# Reading a minibinder's interface with dephospho-CoA kinase

The starting design is a 70-residue helical minibinder that rests helices 1 and 3 against the GTP-dependent dephospho-CoA kinase of Korarchaeum cryptofilum.

Target sequence: MLFDLKLLEDKRGKVSEIKGSIIKSLDILENKRIISVGDRVTRELLGSGRRPEVAIIDLKERREMNCSTIFYLDDYLILVARNPAGTLMREAWLKVRKAIEISLSGKNAAVIVDGEEDLLGFPAIILPPEGWVMVYGQPGVGMVSVNIDRKAREEAMNLLQEAFLPI

Starting binder: MNAEEMEVKIEYLALAAEVSDDIEEKKRYLREAKALAEKLLKRPGTSEAAKKMLRPFLKEVEFQLEELDN

Backbone model:
């Protein structure tokens, strides 16, 4: 990643049309490597005993997590990045890449975002190896999954090219 | 193609190369990214911030192409 990117406001609706499947039971995540995006979905996974290999969470909501959730992050390697709302910053992208690398070495990692983590769904779909699952929260719907394969990756890369400009 | 479109295209090509598992496909993406980055470096009006990013990028692409050709 070379440039900081800003989302074109007239493309926001297109980016929010991510194709995913509603998770009714966590059993579908069994034997899958998980990258979670969002504080609520990460808390739900941790509270259920399923630890995502990579978690991307918002710094401002970190203080609202209870003590049991904090204990569940005790073996995570922590990375911190700025990502202002409506942006996809190079720093944040590279921290997501590093978190995935740490996970492939056998350790869980978290990226704590100063700003908004929503658009980090892009590196969360593009960068993990095929066979991973990206999990995020959809308001009014619940937990949603995206199976990471060539098609999902290509769709995310095309949206990135269409919907963003360098800052 | 204007400078911003070139920058976004370079990003696309670099990502495509990074995630490709086919060596010949990866080389094609890297060569295309290199060509666009070279054009952007020579383009009048390219910002110093962009040049500061593009010069190390070109060195990295050249290194990767050499590694893939051995």
């Amino acid at each position: 990643m070379l440039f900081d990117l800003k989302l074109l406001e007239d493309k926001r609706g297109k980016v929010s049309e991510i194709k995913g499947s509603i998770i009714k039971s966590l059993d579908i995540l069994e034997n899958k490597r998980i990258i979670s995006v969002g504080d609520r979905v990460t808390r739900e996974l941790l509270g259920s005993g399923r630890r995502p290999e990579v978690a991307i969470i918002d710094l401002k909501e970190r203080r609202e997590m209870n003590c049991s959730t904090i204990f569940y992050l005790d073996d995570y390697l922590i990375l911190v990045a700025r990502n202002p709302a409506g942006t996809l910053m190079r720093e944040a992208w590279l921290k997501v890449r590093k978190a995935i690398e740490i996970s492939l070495s056998g350790k869980n990692a978290a990226v704590i975002v100063d700003g908004e983590e929503d658009l980090l769904g892009f590196p969360a779909i593009i960068l993990p190896p095929e066979g991973w699952v990206m999990v995020y929260g959809q308001p009014g719907v619940g937990m949603v999954s995206v199976n990471i394969d060539r098609k999902a990756r290509e769709e995310a890369m095309n949206l990135l090219q269409e919907a963003f400009l360098p800052i | 193609m204007n400078a911003e479109e070139m920058e976004v295209k370079i990003e696309y090509l670099a990502l495509a190369a990074e995630v490709s598992d086919d060596i010949e496909e990866k080389k094609r993406y890297l060569r295309e990214a290199k060509a666009l980055a070279e054009k952007l470096l020579k383009r009048p009006g390219t910002s110093e911030a962009a040049k500061k990013m593009l010069r190390p990028f070109l060195k990295e692409v050249e290194f990767q192409l050499e590694e893939l050709d051995n």

Helix 1 supplies most of the interface. It runs from the target's C-terminal Pro166, past the N-terminal loop of Met1, Leu2 and Phe3, to a helical surface bearing Trp93, Arg97, Ile126 and Arg153. Helix 3 mainly covers that same loop. All structures and effects on binding here come from a structure prediction model, not from measurement. Each trial modifies the best design so far, the incumbent, and is compared with it.

## The target's termini and the face of helix 1

Trial 1. Introduced into the starting design, M53R produces a predicted gain in binding. Binder Met53 lies against target Leu2 and Arg90, whereas the arginine lies along Phe3, Pro166 and Ile167, plausibly helping by spanning both ends of the target chain. Binder Glu18 also gains a hydrogen bond to the backbone of target Met1. The substitution is carried forward.

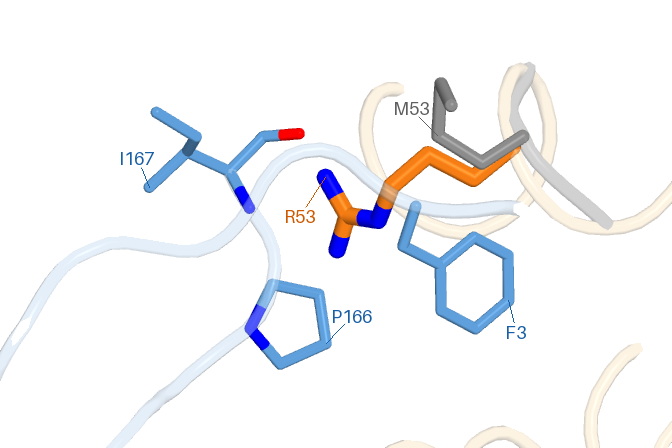
M53R, with the old binder laid onto the new pose, shows the old side chain in gray, the new in orange, and target Phe3, Pro166 and Ile167 in blue. Here and below, any dashes link polar atoms that lie close in one sampled model; only those that persist from model to model count as bonds in the text.

Trial 2. Upon E7I+L15F, the complex is predicted to form less readily. Binder Ile7 adds target Phe3 to its contacts, and Phe15 adds Met157 and Leu160. However, binder Ile10 and Glu11 stop packing against Phe3, and Glu18 loses its backbone hydrogen bond, so the new packing may come at its neighbours' expense. Neither substitution is kept.

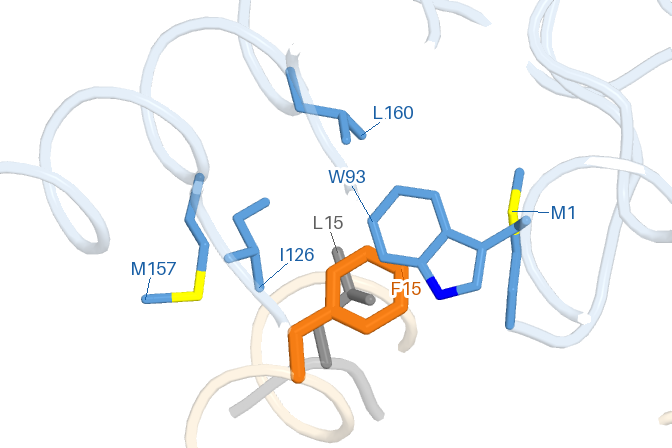
L15F is shown among target Met1, Trp93, Ile126, Met157 and Leu160.

Trial 3. The E18Y+R53I variant, modelled with the target, is seemingly no different as a binder. Binder Tyr18 lies against target Arg97 and Leu127, without the glutamate's salt bridge or hydrogen bond. Ile53 trades the target's C-terminus for Leu2, while binder Glu4 and Val8 regain target Pro166. These shifts may offset one another, and the incumbent stays.

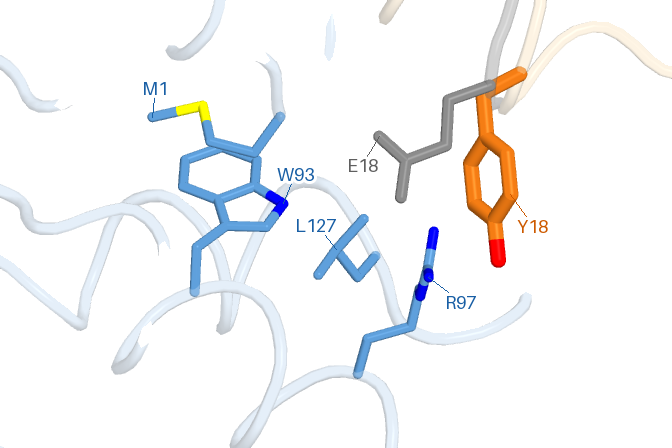
E18Y is shown beside target Met1, Trp93, Arg97 and Leu127.

Trial 4. For mutant Y12W+L15F, predicted binding is greatly diminished. In the incumbent, Tyr12 covers target Met157 and Gln161, and Leu15 meets Met1 and Trp93. The variant cannot be placed reliably on the target, so it offers no contacts to interpret. Crowding from larger rings on successive helical turns is one possibility, and the pair is dropped.

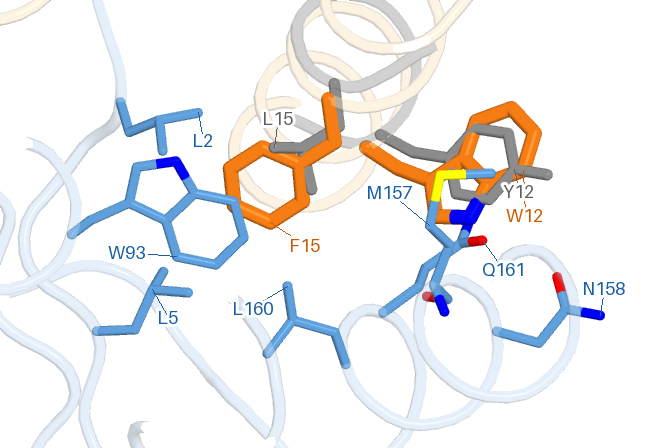
Y12W+L15F is shown with target residues including Trp93, Met157 and Gln161.

Trial 5. Introduced into the incumbent, V19Y+R53M produces a large predicted gain in binding. Binder Tyr19 retains the valine's contacts with target Ile126 and Arg153, reaches Leu127, and hydrogen bonds to the Ile126 backbone. Met53 returns to target Leu2 and Arg90, and binder Lys9 gains a hydrogen bond to Gln161. This new incumbent differs from the start only by V19Y, so the tyrosine accounts for its advantage over that design.

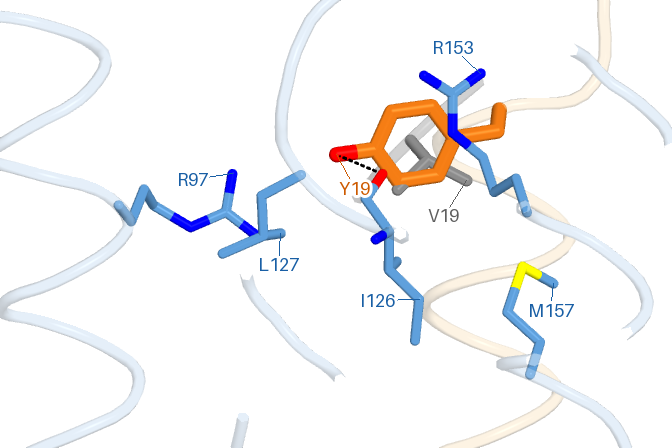
V19Y is shown near target Ile126, Leu127 and Arg153.

## Around the target's N-terminal loop

Trial 6. Upon E4D+E11M, the complex is expected to form less readily. Binder Asp4 still touches target Pro166. Met11 reaches target Leu5 but gives up the glutamate's hydrogen bonds to the backbone of Leu2 and Phe3, and both Met11 and Met53 are now out of contact with Leu2. In this setting, the added nonpolar contact may not repay those losses. The incumbent stands.

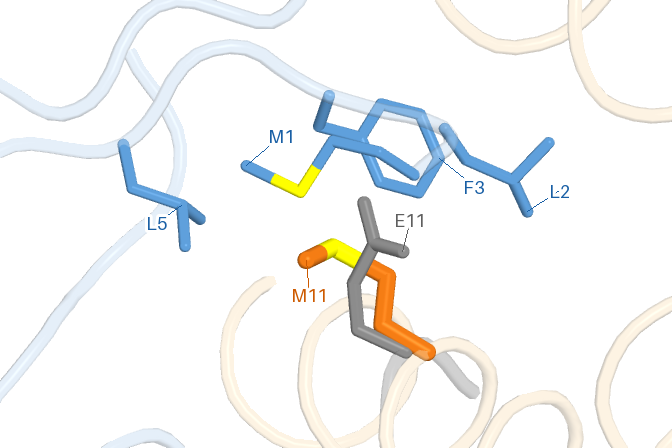
E11M is shown against target Met1, Leu2, Phe3 and Leu5.

Trial 7. The L15V+F57A variant, modelled in the complex, is seemingly a stronger binder. Binder Val15 keeps target Trp93 and Met157 and exchanges Ile126 for Met1, while Ala57 touches Phe3 as well as Leu2. Binder Ile10, Glu11 and Ala14 pick up target Phe3, Leu5 and Leu2, respectively. Smaller side chains may let the target's N-terminus settle closer, though neither substitution can be credited alone. Both are carried forward.

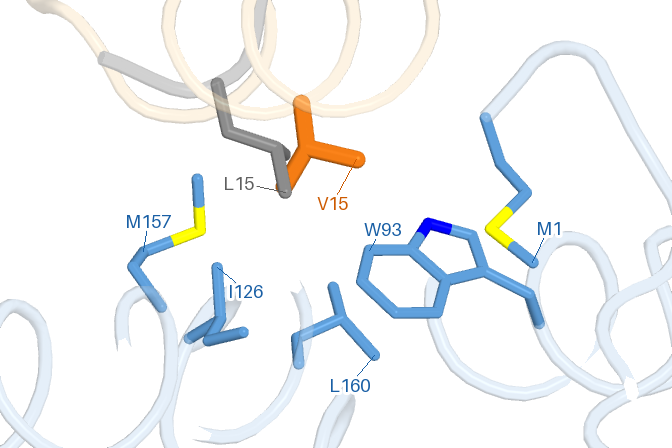
L15V is shown with target Met1, Trp93, Ile126, Met157 and Leu160.

Trial 8. For mutant E11M+Y19V, predicted binding is enhanced, and it becomes the incumbent. Binder Met11 again forfeits the backbone hydrogen bonds, but now touches target Leu160 along with Met1, Phe3 and Leu5. Val19 keeps target Ile126 and Arg153 and lets go of Met157. The contrast with trial 6 suggests that methionine fits this hydrophobic cluster better with smaller residues elsewhere on the binding face, although its partner substitution also differs.

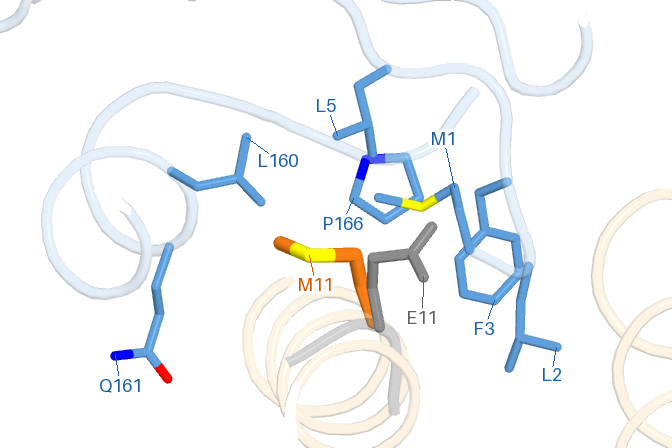
E11M is shown among target residues including Met1, Phe3, Leu5 and Leu160.

## Along helix 1 and across to helix 3

Trial 9. Introduced into the incumbent, Y12S+M53L produces no net change in predicted binding. Binder Ser12 loses the ring's contact with target Met157 but hydrogen bonds to Gln161, which may compensate. Leu53 covers target Phe3, Pro166 and Ile167, just as Met53 does in the incumbent. Neither is adopted.

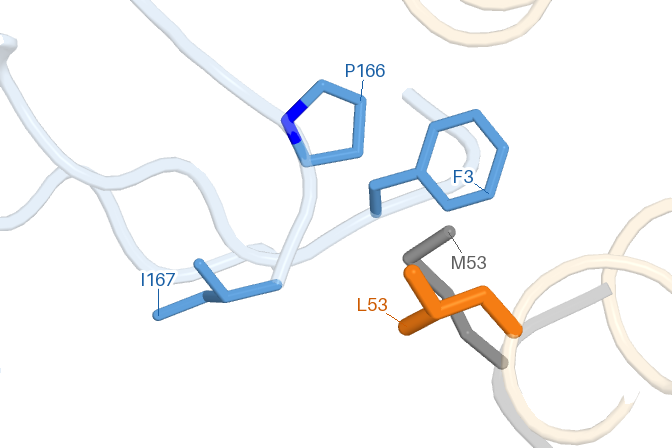
M53L is shown beside target Phe3, Pro166 and Ile167.

Trial 10. Upon A14F+E18F, the complex is predicted to form far less readily. The incumbent's Glu18 makes a salt bridge with target Arg97 and hydrogen bonds to Trp93 and the Met1 backbone; Phe18 only rests against Arg97 and Leu127. Binder Phe14 adds target Met1 to the alanine's contact with Leu2. Lost polar bonds, added bulk or both could be responsible, and the pair is discarded.

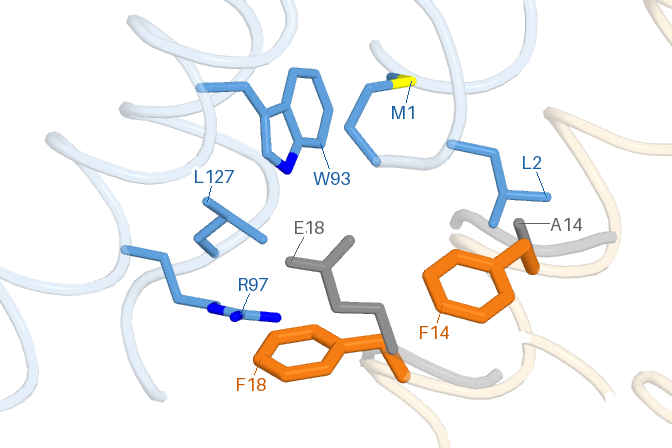
A14F+E18F is shown with target Met1, Leu2, Trp93, Arg97 and Leu127.

Trial 11. Modelled with the target, the E4D+D69S variant seems to bind about as well as the incumbent, which stays. The shorter acid at binder position 4 still touches target Leu165, and position 69 makes no consistent contact as either aspartate or serine. Both appear peripheral.

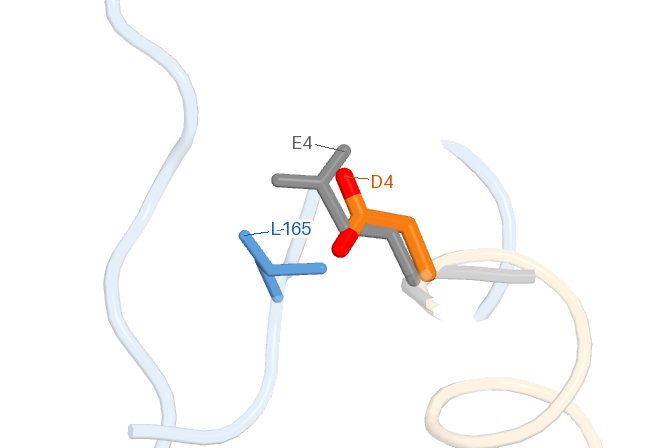
E4D is shown next to target Leu165.

Trial 12. For mutant V8M+V19S, computed binding is diminished. Binder Val8 touches only target Gln161, while Met8 also reaches Leu5, Phe164, Leu165 and Pro166. Ser19 stays against target Ile126 and Arg153 but offers less nonpolar surface than valine. Binder Met11 loses Leu5, so Met8 may be competing with it for space. Either substitution could carry the cost, and neither is kept.

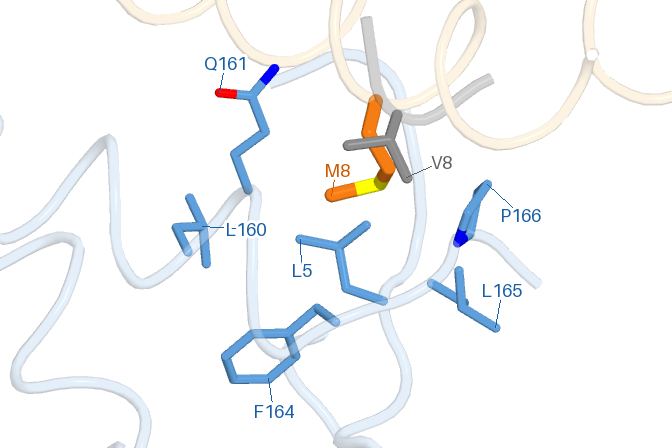
V8M is shown among target Leu5, Leu160, Gln161, Phe164, Leu165 and Pro166.

Trial 13. Introduced into the incumbent, M11W+A57F produces a large predicted loss in binding. Binder Trp11 gains target Trp93 but loses Phe3, and Phe57 keeps only Leu2. Binder Ile10 and Ala14 also lose their hold on the target's N-terminal loop, and Glu18 loses its hydrogen bond to Met1. The rings probably obstruct the close fit that appears in trial 7, and both are set aside.

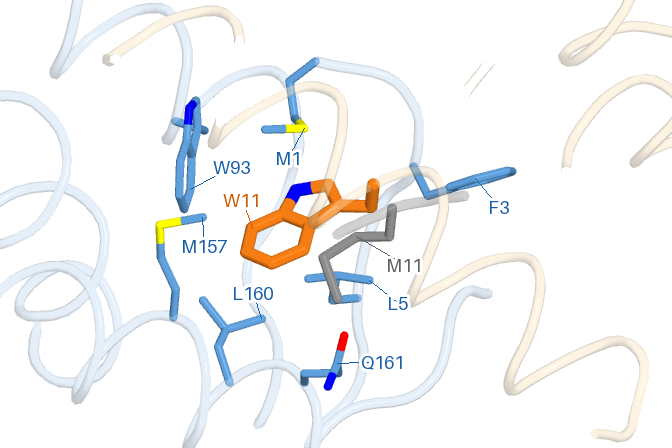
M11W is shown with target residues including Met1, Phe3, Leu5, Trp93 and Leu160.

Trial 14. Upon E4D+M53I, the complex is expected to form about as readily. Binder Asp4 keeps target Leu165, and Ile53 keeps Phe3, Pro166 and Ile167. That patch seems to accept a branched side chain as easily as a flexible one. The incumbent is unchanged.

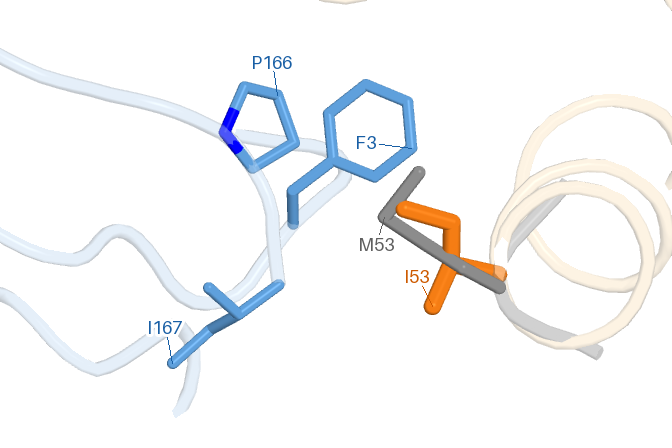
M53I is shown against target Phe3, Pro166 and Ile167.

## The target's helical surface and the interface rim

Trial 15. The E18L variant, modelled in the complex, is seemingly a far weaker binder and is not kept. Binder Leu18 touches target Met1, Trp93, Arg97 and Leu127, but cannot make the carboxylate's salt bridge or hydrogen bonds. Binder Met11 also loses target Met1 and Phe3.

This single substitution suggests that Glu18 helps hold the loop against the binder. Its replacement is tolerated in trial 3, but that involves tyrosine, a second substitution and an incumbent without the hydrogen bond to target Trp93.

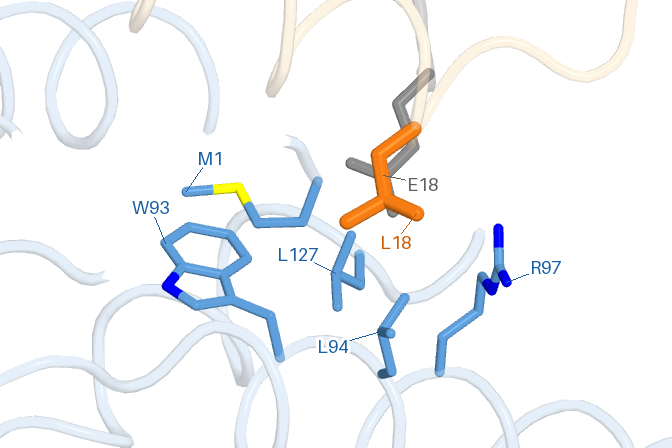
E18L is shown beside target Met1, Trp93, Leu94, Arg97 and Leu127.

Trial 16. For mutant A14L+A16G, predicted binding is sharply diminished. Binder Ala14 sits against target Leu2, yet the larger Leu14 only grazes it, and binder Ile10 and Met11 lose Phe3. Position 16 hardly meets target Met157 before or after. Leucine may push the loop away, and glycine may loosen helix 1, but the effects cannot be separated. The incumbent stays.

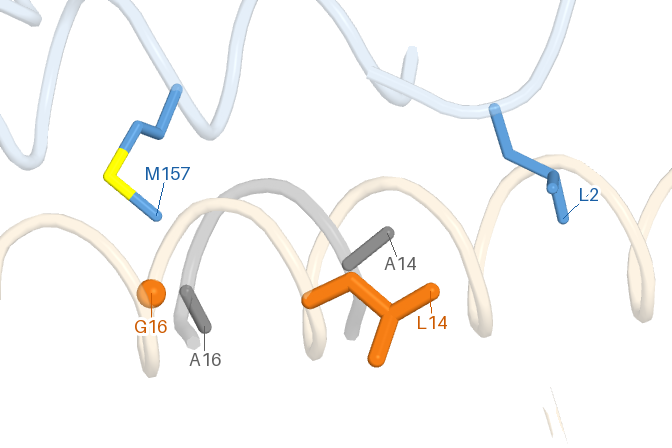
A14L+A16G is shown with target Leu2 and Met157.

Trial 17. Introduced into the incumbent, E4M+Y12Q produces a predicted loss in binding and is dropped. Binder Met4 keeps target Leu165, while Gln12 gives up Met157 and hydrogen bonds to Gln161. Ser12 makes much the same exchange in trial 9 with no net penalty, so the contacts do not explain this result.

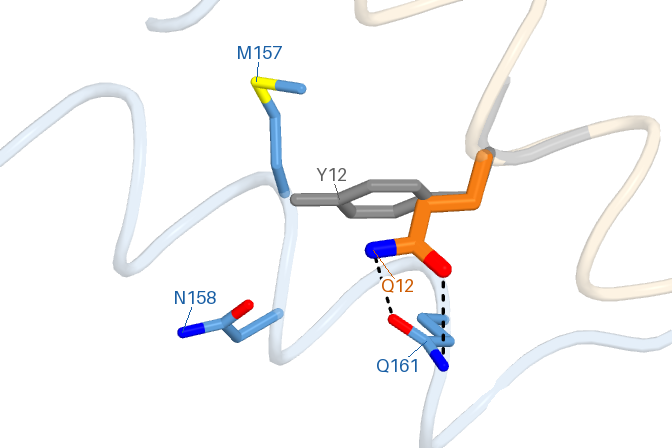
Y12Q is shown near target Met157, Asn158 and Gln161.

Trial 18. Upon A16K+M53R, the complex is predicted to form about as readily, and the incumbent remains. Binder Lys16 lies against target Met157, which alanine only brushes, and Arg53 covers Phe3, Pro166 and Ile167. Unlike in trial 1, Met53 already reaches that patch, which may leave arginine little to add.

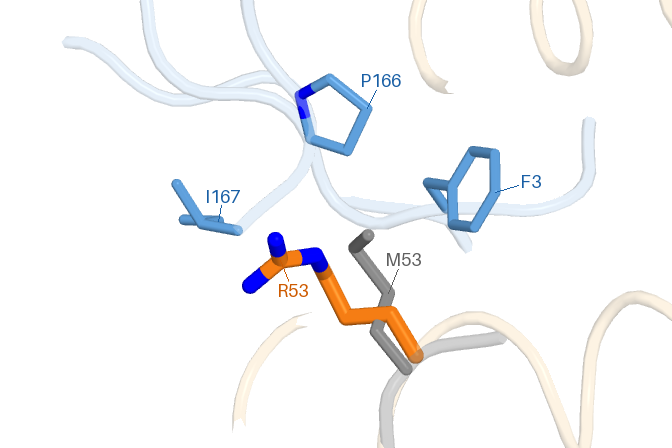
M53R is shown beside target Phe3, Pro166 and Ile167.

## The whole interface

The best design of the series is the variant from trial 8, which differs from the start by E11M+L15V+F57A. Its interface is modelled with confidence, and it is predicted to bind far better than the starting design.

Final binder: MNAEEMEVKIMYLAVAAEVSDDIEEKKRYLREAKALAEKLLKRPGTSEAAKKMLRPALKEVEFQLEELDN

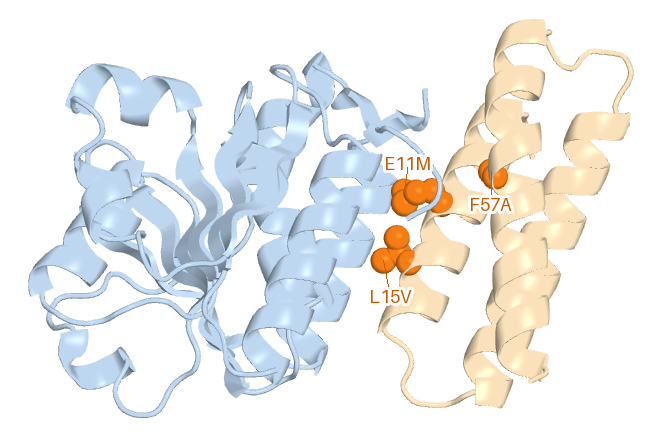
The final complex shows the target in pale blue and the binder in pale orange, with side chains that differ from the start as orange spheres.

The predictions favor a binder that leaves room for the target's N-terminal loop between its helices. That means small side chains at binder positions 14, 15 and 57, here alanine, valine and alanine, with Ile10 against target Phe3. In that setting, a flexible Met11 suits the hydrophobic cluster of target Met1, Phe3, Leu5 and Leu160. Binder Glu18 supplies the polar anchor, linking target Arg97, Trp93 and the Met1 backbone.

Binder position 19 does well with tyrosine or valine against target Ile126, depending on the rest of the design. Position 53 appears to accept methionine, leucine, isoleucine or arginine over the target's termini, and position 4 takes either acid.

The predictions argue against replacing Glu18 with a nonpolar residue once its polar network is in place. On the evidence of paired substitutions, they also disfavor large rings at binder positions 11, 15 and 57, and bulk at 14. Here, a side chain that touches more of the target is often a poor trade if its neighbours lose their hold on the loop.